The binder covers a patch of loops and strands on a peptidase A2 domain-containing protein from Panagrolaimus, where lysines and arginines lie among aromatic rings and exposed backbone. The binder is an antibody Fv, with VH and VL each numbered sequentially along the chain shown. All structures and changes in binding here come from computation, not measurement.

Target: MPLCRKILSFDQENVPKIMISPKINGKVFEFILDTGAFATMANKEVWEAIGKPYLHPSNRAVGGIGGHVLPLGRCRVSVEIHGKTSREWLYIIENGMMLFGRNWIDSLTIKIEH

Starting design: VH: QVQLQQSGPDVVRPGVSVKISCKGSGYSVTLPWAHWVKQSHAKSLEWIGVINLNDGNPKYNQKFKGKAAITVDKSSSTAYLELARLTSEDSAIYYCASGNDLFLFEYWGQGTSVTVSS VL: DIVLTQSPATLSVTPGDSVSLSCRASQTVDDLLHWYQQKSHESPRLLIKYAKVLQSGIPSRFSGSGSGTDFTLSINSVETEDFGMYFCQQDEKWPATFGAGTKLELK

Backbone model:
Amino acid sequence: MPLCRKILSFDQENVPKIMISPKINGKVFEFILDTGAFATMANKEVWEAIGKPYLHPSNRAVGGIGGHVLPLGRCRVSVEIHGKTSREWLYIIENGMMLFGRNWIDSLTIKIEH
Amino acid sequence: QVQLQQSGPDVVRPGVSVKISCKGSGYSVTLPWAHWVKQSHAKSLEWIGVINLNDGNPKYNQKFKGKAAITVDKSSSTAYLELARLTSEDSAIYYCASGNDLFLFEYWGQGTSVTVSS
Amino acid sequence: DIVLTQSPATLSVTPGDSVSLSCRASQTVDDLLHWYQQKSHESPRLLIKYAKVLQSGIPSRFSGSGSGTDFTLSINSVETEDFGMYFCQQDEKWPATFGAGTKLELK
Repeated sequence: MPLCRKILSFDQENVPKIMISPKINGKVFEFILDTGAFATMANKEVWEAIGKPYLHPSNRAVGGIGGHVLPLGRCRVSVEIHGKTSREWLYIIENGMMLFGRNWIDSLTIKIEH
Repeated sequence: QVQLQQSGPDVVRPGVSVKISCKGSGYSVTLPWAHWVKQSHAKSLEWIGVINLNDGNPKYNQKFKGKAAITVDKSSSTAYLELARLTSEDSAIYYCASGNDLFLFEYWGQGTSVTVSS
Repeated sequence: DIVLTQSPATLSVTPGDSVSLSCRASQTVDDLLHWYQQKSHESPRLLIKYAKVLQSGIPSRFSGSGSGTDFTLSINSVETEDFGMYFCQQDEKWPATFGAGTKLELK
């Protein structure tokens, strides 16, 4: 079972963040775990760093607790976390936070431990 | 533009090994994947495996575990396929392939013919 | 492994004919299916990605359709340079797999 290590930090809103670091297409990135977001999303810089995979059209707004945006698209990626590997959809946004959403939490069986 | 250049043909005897190279140029050094594909006498295509250029870790089709070894030299932008303990069943054309997506083969090398003869 | 079954095995046509090539998957691959052309003594060439998206530089007489398990590559008005082998390939699951191919040949 993948294990998420909690890193407590306070942002401008004094809200603790839980961080998780998946390997996506062979590169490690830091994401904020966000159970209020369905879609796992990353910015354009991440998309470029993982090789600019084909962006499938997406007409639905994505987001989490902080609001929703229209993505540039979604791409199929290889995700590895704690030795577990799967094929997943990653939504790409122009700007914004790196959110690890419910689609990956559920499919990768992520557990949060205190 | 991306180009993949493979090493030339080999004729070898059974029981030895062969190592095939695939050198990338153009934008290929930014692509995360290097694949190898076998095309046998019946013209069927079989995916052998891939190496991720970001972490250097190969993954194989189970059928080719123990037969194939995939490595990369990032400094020269060259991927390698080594085939061990060759038999006549290994006689084929071997292609390298790459792309932006894991299993979308956008760019292909010219192929390397391996002939195993007694 | 996901098995891809292509039919027919051989298709004999006259230039100007319009044709359709079939690929059927043993389980759903959604739209994660690609088509390649291989002419005699050449490497494969990507034609259609994600079932329906024409690759850059491919003539518009080629098109793809389907989703799930049933896919079609269509060639509207075959030209002499189109003769060769056509392969489908699935992208949904490890390991990547190919169909056995359809040979398009002059009648």

Binder residues carry a VH or VL label, and unlabelled residues belong to the target. Each mutant is made from the running best, initially the starting design, and compared with it.

## Mutant 1: VL 31 and 91

Once VL aspartate 31 to threonine and VL aspartate 91 to glutamate are in the sequence, predicted affinity is far lower. VL Asp31 only grazes His56, whereas VL Asp91, in CDR-L3, forms a salt bridge with Arg87. The mutant cannot be placed reliably. Glutamate's extra length may spoil the bridge, but either swap could be responsible.

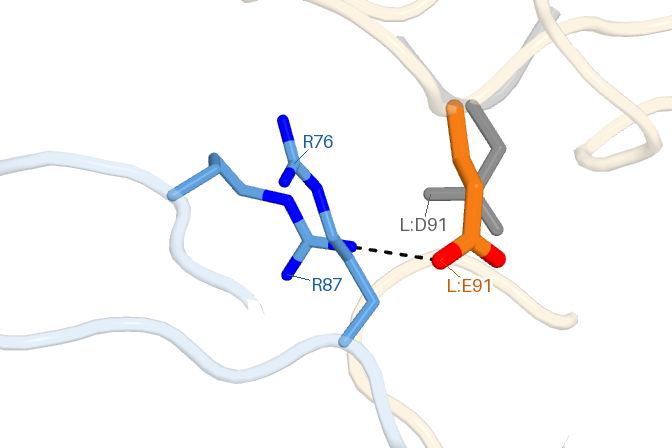
VL aspartate 91 to glutamate beside Arg76 and Arg87, with the old side chain gray, the new one orange and target residues blue. Only one of the repeated predictions is pictured each time, with dashes for its possible hydrogen bonds; the text counts only contacts that most of the models share.

## Mutant 2: VL 92

The VL glutamate 92 to leucine mutant is predicted to bind more avidly than the running best. This CDR-L3 position trades a salt bridge with Arg76 for faint contact with Arg76 and Arg87. Contacts alone do not explain the gain, though a salt bridge may fail to repay the cost of stripping water from its charges. The swap is carried forward.

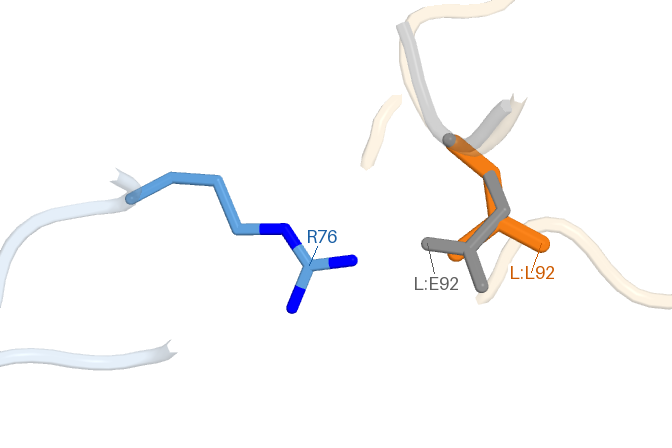
VL glutamate 92 to leucine beside Arg76.

## Mutant 3: VH 32 and 52

With VH proline 32 to phenylalanine and VH asparagine 52 to leucine, the modelled interaction is greatly weakened. The CDR-H1 proline rests against Gly51, and the CDR-H2 asparagine hydrogen-bonds to the Asn25 backbone. No dependable pose emerges afterward. Leucine cannot supply that bond, and phenylalanine may crowd the loop.

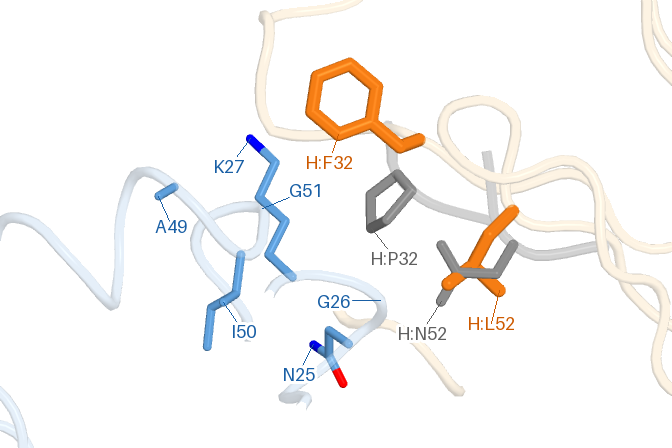
VH proline 32 to phenylalanine and VH asparagine 52 to leucine near Asn25 and Gly51.

## Mutant 4: VL 92

Applied to this binder, VL leucine 92 to phenylalanine is predicted to be detrimental to binding. Leucine's light contacts give way to a hydrogen bond from the new residue's backbone to Arg76. As with glutamate, bonding to Arg76 apparently does not guarantee a better fit.

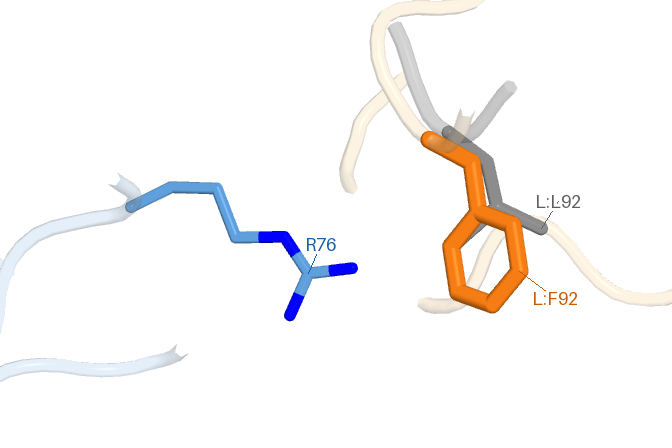
VL leucine 92 to phenylalanine beside Arg76.

## Mutant 5: VH 102

Once VH leucine 102 to isoleucine is in place, computed affinity is much lower. The CDR-H3 leucine lies against Arg87, while the mutant has no convincing placement. These side chains are isomers, so branching nearer the backbone is a plausible cause.

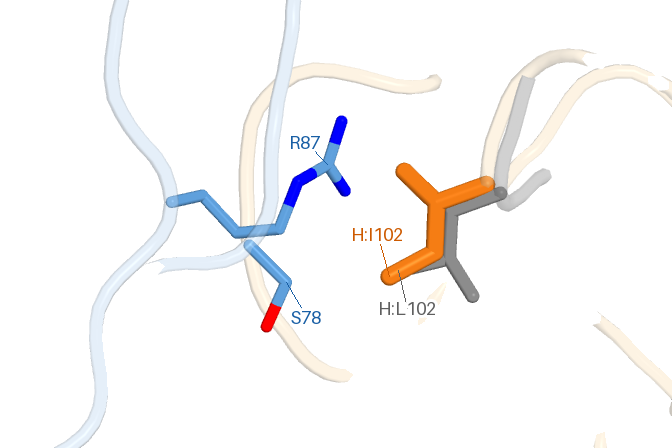
VH leucine 102 to isoleucine near Ser78 and Arg87.

## Mutant 6: VL 91

The VL aspartate 91 to threonine mutant is expected to bind far less avidly than the running best. Aspartate holds Arg87 through a salt bridge and a backbone hydrogen bond. Neutral threonine leaves the pose uncertain, suggesting that this charge pair matters.

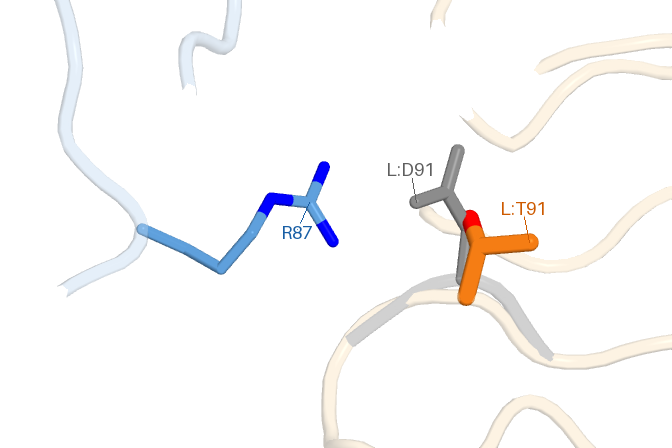
VL aspartate 91 to threonine beside Arg87.

## Mutant 7: VH 103

In the VH phenylalanine 103 to leucine mutant, the predicted interaction is sharply weakened. This CDR-H3 ring merely brushes Arg87, yet without it no reliable complex forms in the model. So faint a contact explains little, and the ring may instead support the loop's shape.

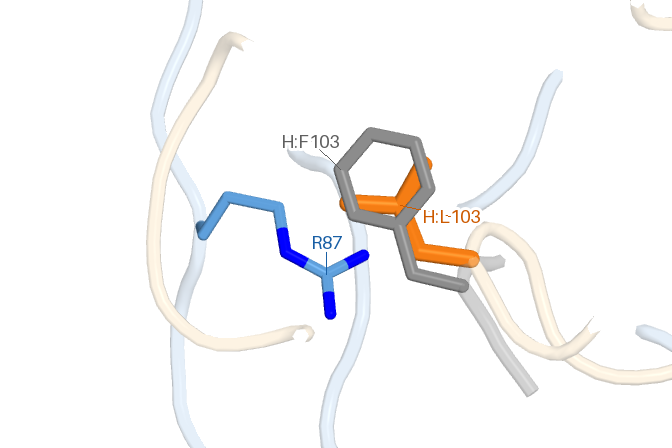
VH phenylalanine 103 to leucine beside Arg87.

## Mutant 8: VH 52 and 55

Applied together, VH asparagine 52 to histidine and VH aspartate 55 to tyrosine are predicted to be highly detrimental. The asparagine bonds to the Asn25 backbone, and the aspartate pairs with Lys23 despite the nearby negative Glu80. The mutant's placement is unresolved. Added bulk or lost charge could each disrupt CDR-H2.

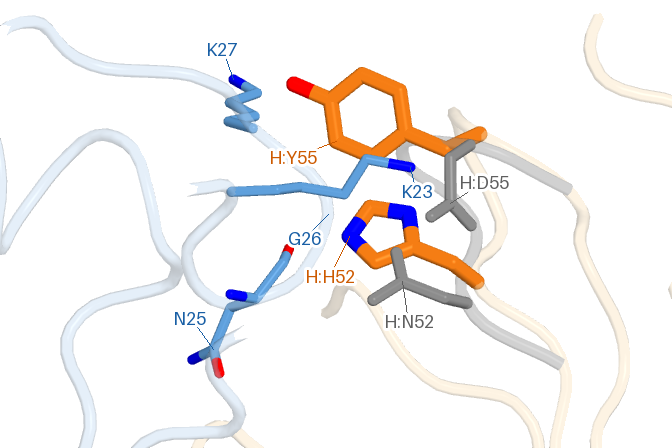
VH asparagine 52 to histidine and VH aspartate 55 to tyrosine near Lys23 and Asn25.

## Mutant 9: VH 101

Once VH aspartate 101 to arginine is in the sequence, expected affinity is far lower. This CDR-H3 aspartate sits against Pro53 and hydrogen-bonds to the Tyr54 backbone. Arginine yields no trustworthy pose, perhaps because a long, positive side chain suits neither that close fit nor the basic surroundings.

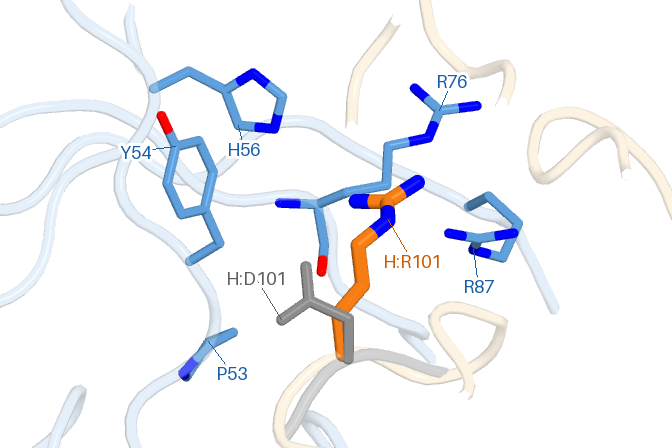
VH aspartate 101 to arginine near Pro53, Tyr54, Arg76 and Arg87.

## Mutant 10: VL 32

The VL leucine 32 to alanine mutant is predicted to bind much less avidly. In the running best, this CDR-L1 leucine only skims His56 and Arg76, but with alanine the binder finds no clear position. The leucine may fill space more usefully than its contacts suggest.

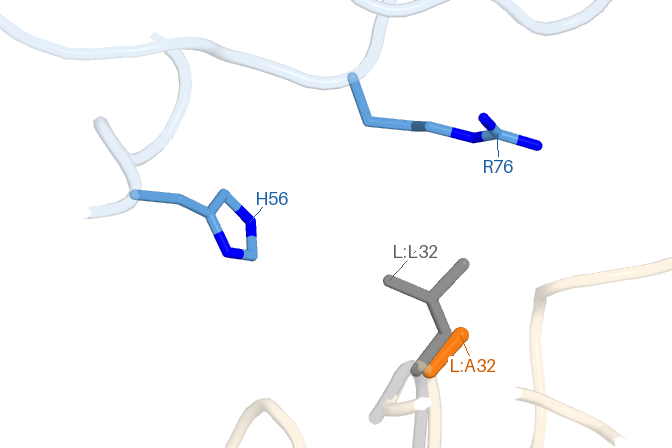
VL leucine 32 to alanine near His56 and Arg76.

## Mutant 11: VH 102 and VL 32

With VH leucine 102 to methionine and VL leucine 32 to phenylalanine, the modelled interaction is strengthened. VL Phe32 settles against Trp89, replacing glancing contacts with His56 and Arg76. VH Met102 touches Ser78 and Arg87 only lightly, where leucine pressed on Arg87, and VH Trp33 gains packing with Ser78. Aromatic contact may help, but neither swap is tested alone. Both are carried forward.

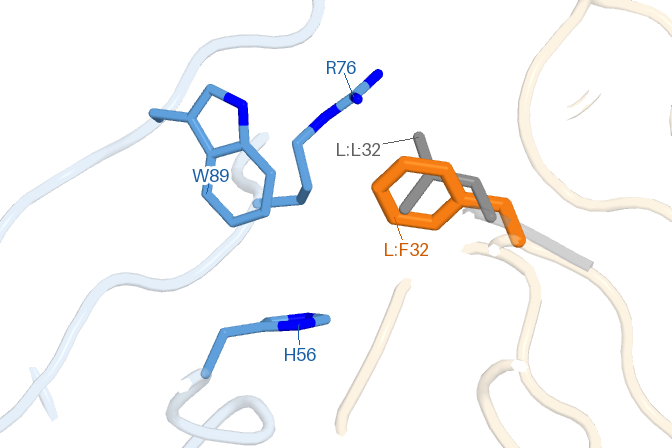
VL leucine 32 to phenylalanine near His56, Arg76 and Trp89.

## Mutant 12: VH 32 and VL 91

Applied to this binder, VH proline 32 to glycine and VL aspartate 91 to arginine are predicted to harm binding severely. The proline grazes Asn25, Ile50 and Gly51, and the aspartate grips Arg87. The mutant lacks a credible pose. Arginine probably repels Arg87, while glycine may loosen CDR-H1.

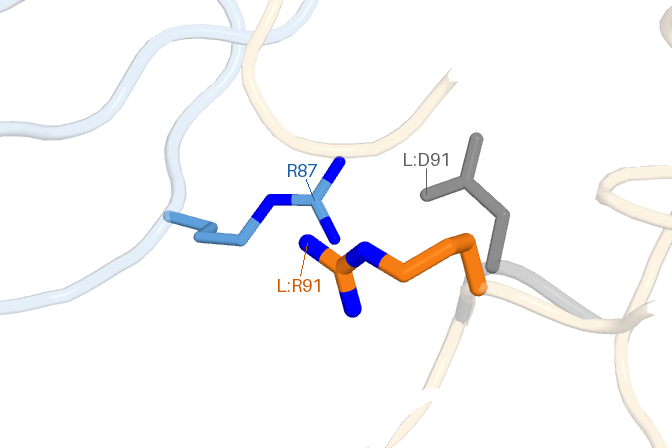
VL aspartate 91 to arginine beside Arg87.

## Mutant 13: VH 32 and 33

Once VH proline 32 to histidine and VH tryptophan 33 to glutamate are introduced, predicted affinity falls steeply. The proline's contacts are slight, but the tryptophan lies across Asn25 and Ser78. The new contacts cannot be established. Losing the broad ring, the rigid proline or both may explain the fall.

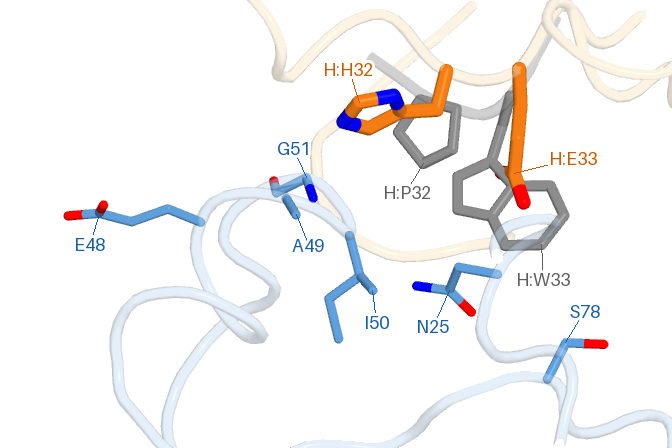
VH proline 32 to histidine and VH tryptophan 33 to glutamate near Asn25, Gly51 and Ser78.

## Mutant 14: VH 59 and VL 50

The mutant with VH lysine 59 to histidine and VL tyrosine 50 to leucine is expected to bind far less avidly. The CDR-H2 lysine just reaches Ser78 and Thr85, while the CDR-L2 tyrosine nestles against Tyr54 and His56. The pose becomes doubtful. Lost aromatic packing is a reasonable suspect, though the swaps are not separated.

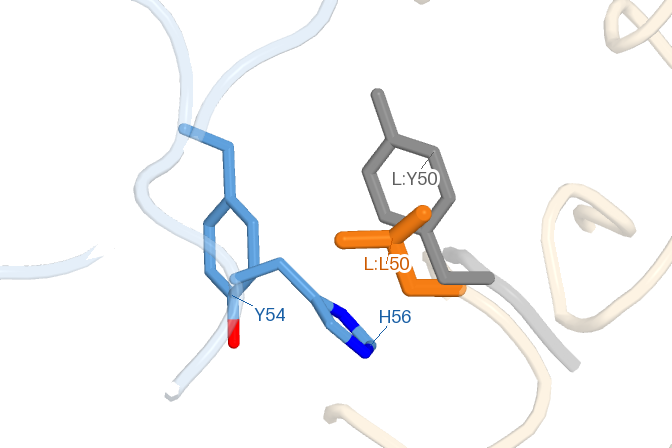
VL tyrosine 50 to leucine near Tyr54 and His56.

## Mutant 15: VH 33 and VL 50

With VH tryptophan 33 to threonine and VL tyrosine 50 to valine, the computed interaction is greatly weakened. No firm pose remains. These small, branched residues probably cannot replace the tryptophan's cover of Asn25 and Ser78 or the tyrosine's cover of Tyr54 and His56.

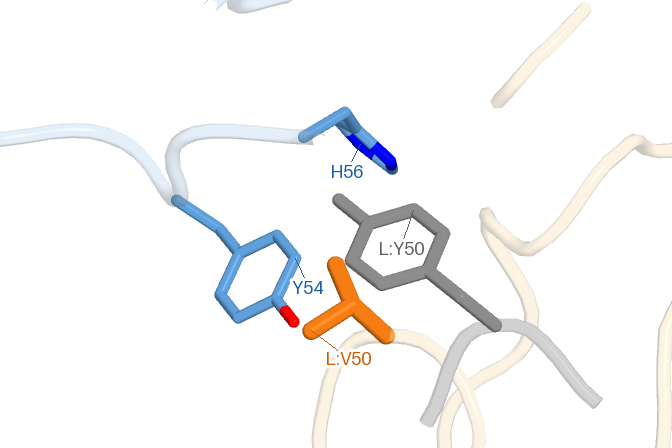
VL tyrosine 50 to valine near Tyr54 and His56.

## Mutant 16: VL 94

Applied to this binder, VL tryptophan 94 to glutamate is predicted to be beneficial. This CDR-L3 tryptophan leans on Arg87 in the starting design but has no consistent contact in the running best. Glutamate only brushes Arg87, so the gain may reflect longer-range attraction to the basic patch. The swap is carried forward.

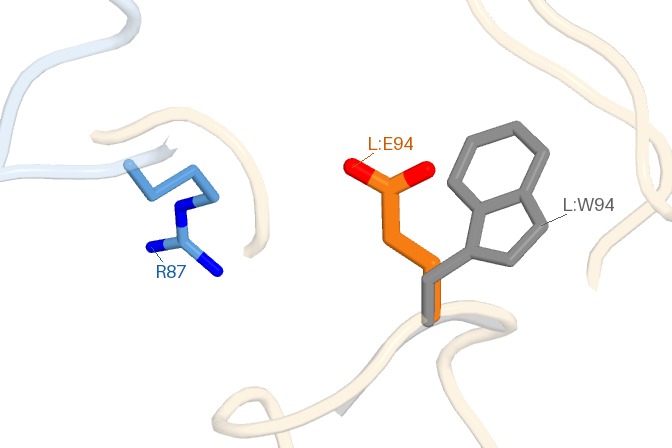
VL tryptophan 94 to glutamate beside Arg87.

## Mutant 17: VH 30

Once VH threonine 30 to glutamate is in the sequence, expected affinity is essentially unchanged. Either residue at this CDR-H1 position merely grazes Gly51, and the added charge appears to find no partner. The running best keeps threonine.

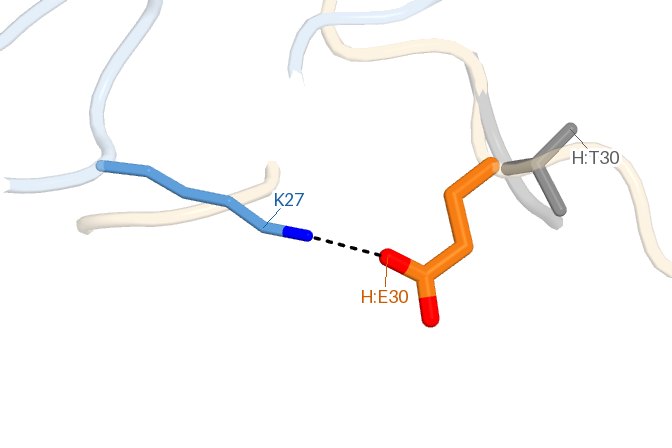
VH threonine 30 to glutamate, shown with Lys27.

## Mutant 18: VH 57

The VH asparagine 57 to lysine mutant is predicted to bind about as well as the running best. The CDR-H2 asparagine scarcely meets Lys23. Lysine forms a salt bridge with Glu80 but brings its positive charge near Lys23, and the effects may cancel. Asparagine stays.

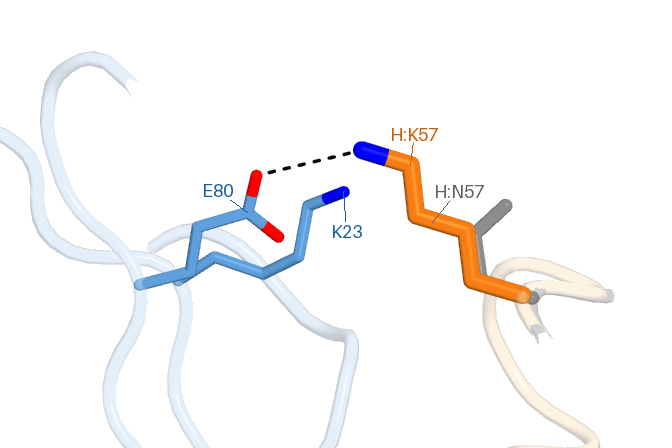
VH asparagine 57 to lysine near Lys23 and Glu80.

## The design and its target

The overall best combines VL glutamate 92 to leucine, VH leucine 102 to methionine, VL leucine 32 to phenylalanine and VL tryptophan 94 to glutamate. It is predicted to bind far better than the starting design, with a confidently modelled interface.

Final design: VH: QVQLQQSGPDVVRPGVSVKISCKGSGYSVTLPWAHWVKQSHAKSLEWIGVINLNDGNPKYNQKFKGKAAITVDKSSSTAYLELARLTSEDSAIYYCASGNDMFLFEYWGQGTSVTVSS VL: DIVLTQSPATLSVTPGDSVSLSCRASQTVDDFLHWYQQKSHESPRLLIKYAKVLQSGIPSRFSGSGSGTDFTLSINSVETEDFGMYFCQQDLKEPATFGAGTKLELK

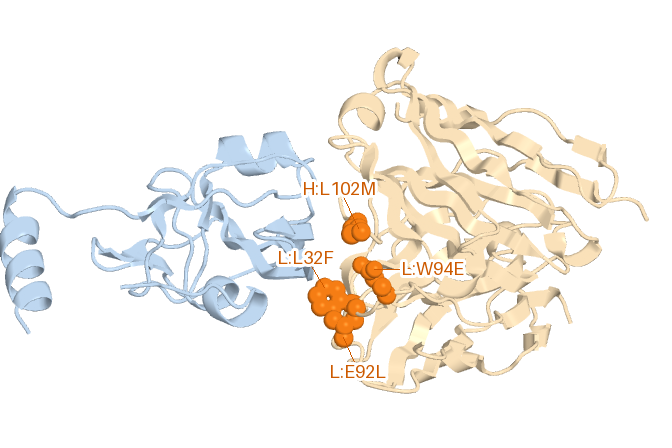
The final complex, with the target pale blue, the binder pale orange and side chains that differ from the start as orange spheres.

The predictions favor aromatic packing across this site: VH Trp33 on Asn25 and Ser78, VH Phe103 on Arg87, VL Phe32 on Arg76 and Trp89, and VL Tyr50 on Tyr54 and His56. They also favor short polar side chains facing exposed loop backbone, with VH Asn52 and VH Asn54 at Asn25, VH Asn100 at Gly51 and Lys52, and VH Asp101 at Tyr54. VL Asp91 pairs with Arg87, and VH Asp55 with Lys23. Single swaps support VL Asp91, VH Asp101 and VH Phe103 most directly, while the other choices rest on paired swaps or modelled contacts.

Charge preferences are local, with glutamate favored at VL 94 but leucine at VL 92. VH 102 accommodates leucine, or methionine alongside VL Phe32. The predictions argue against isoleucine there, against shrinking VL 32 or the contacting rings, and against replacing the aspartates at VL 91 and VH 101, especially with positive charge facing this basic surface.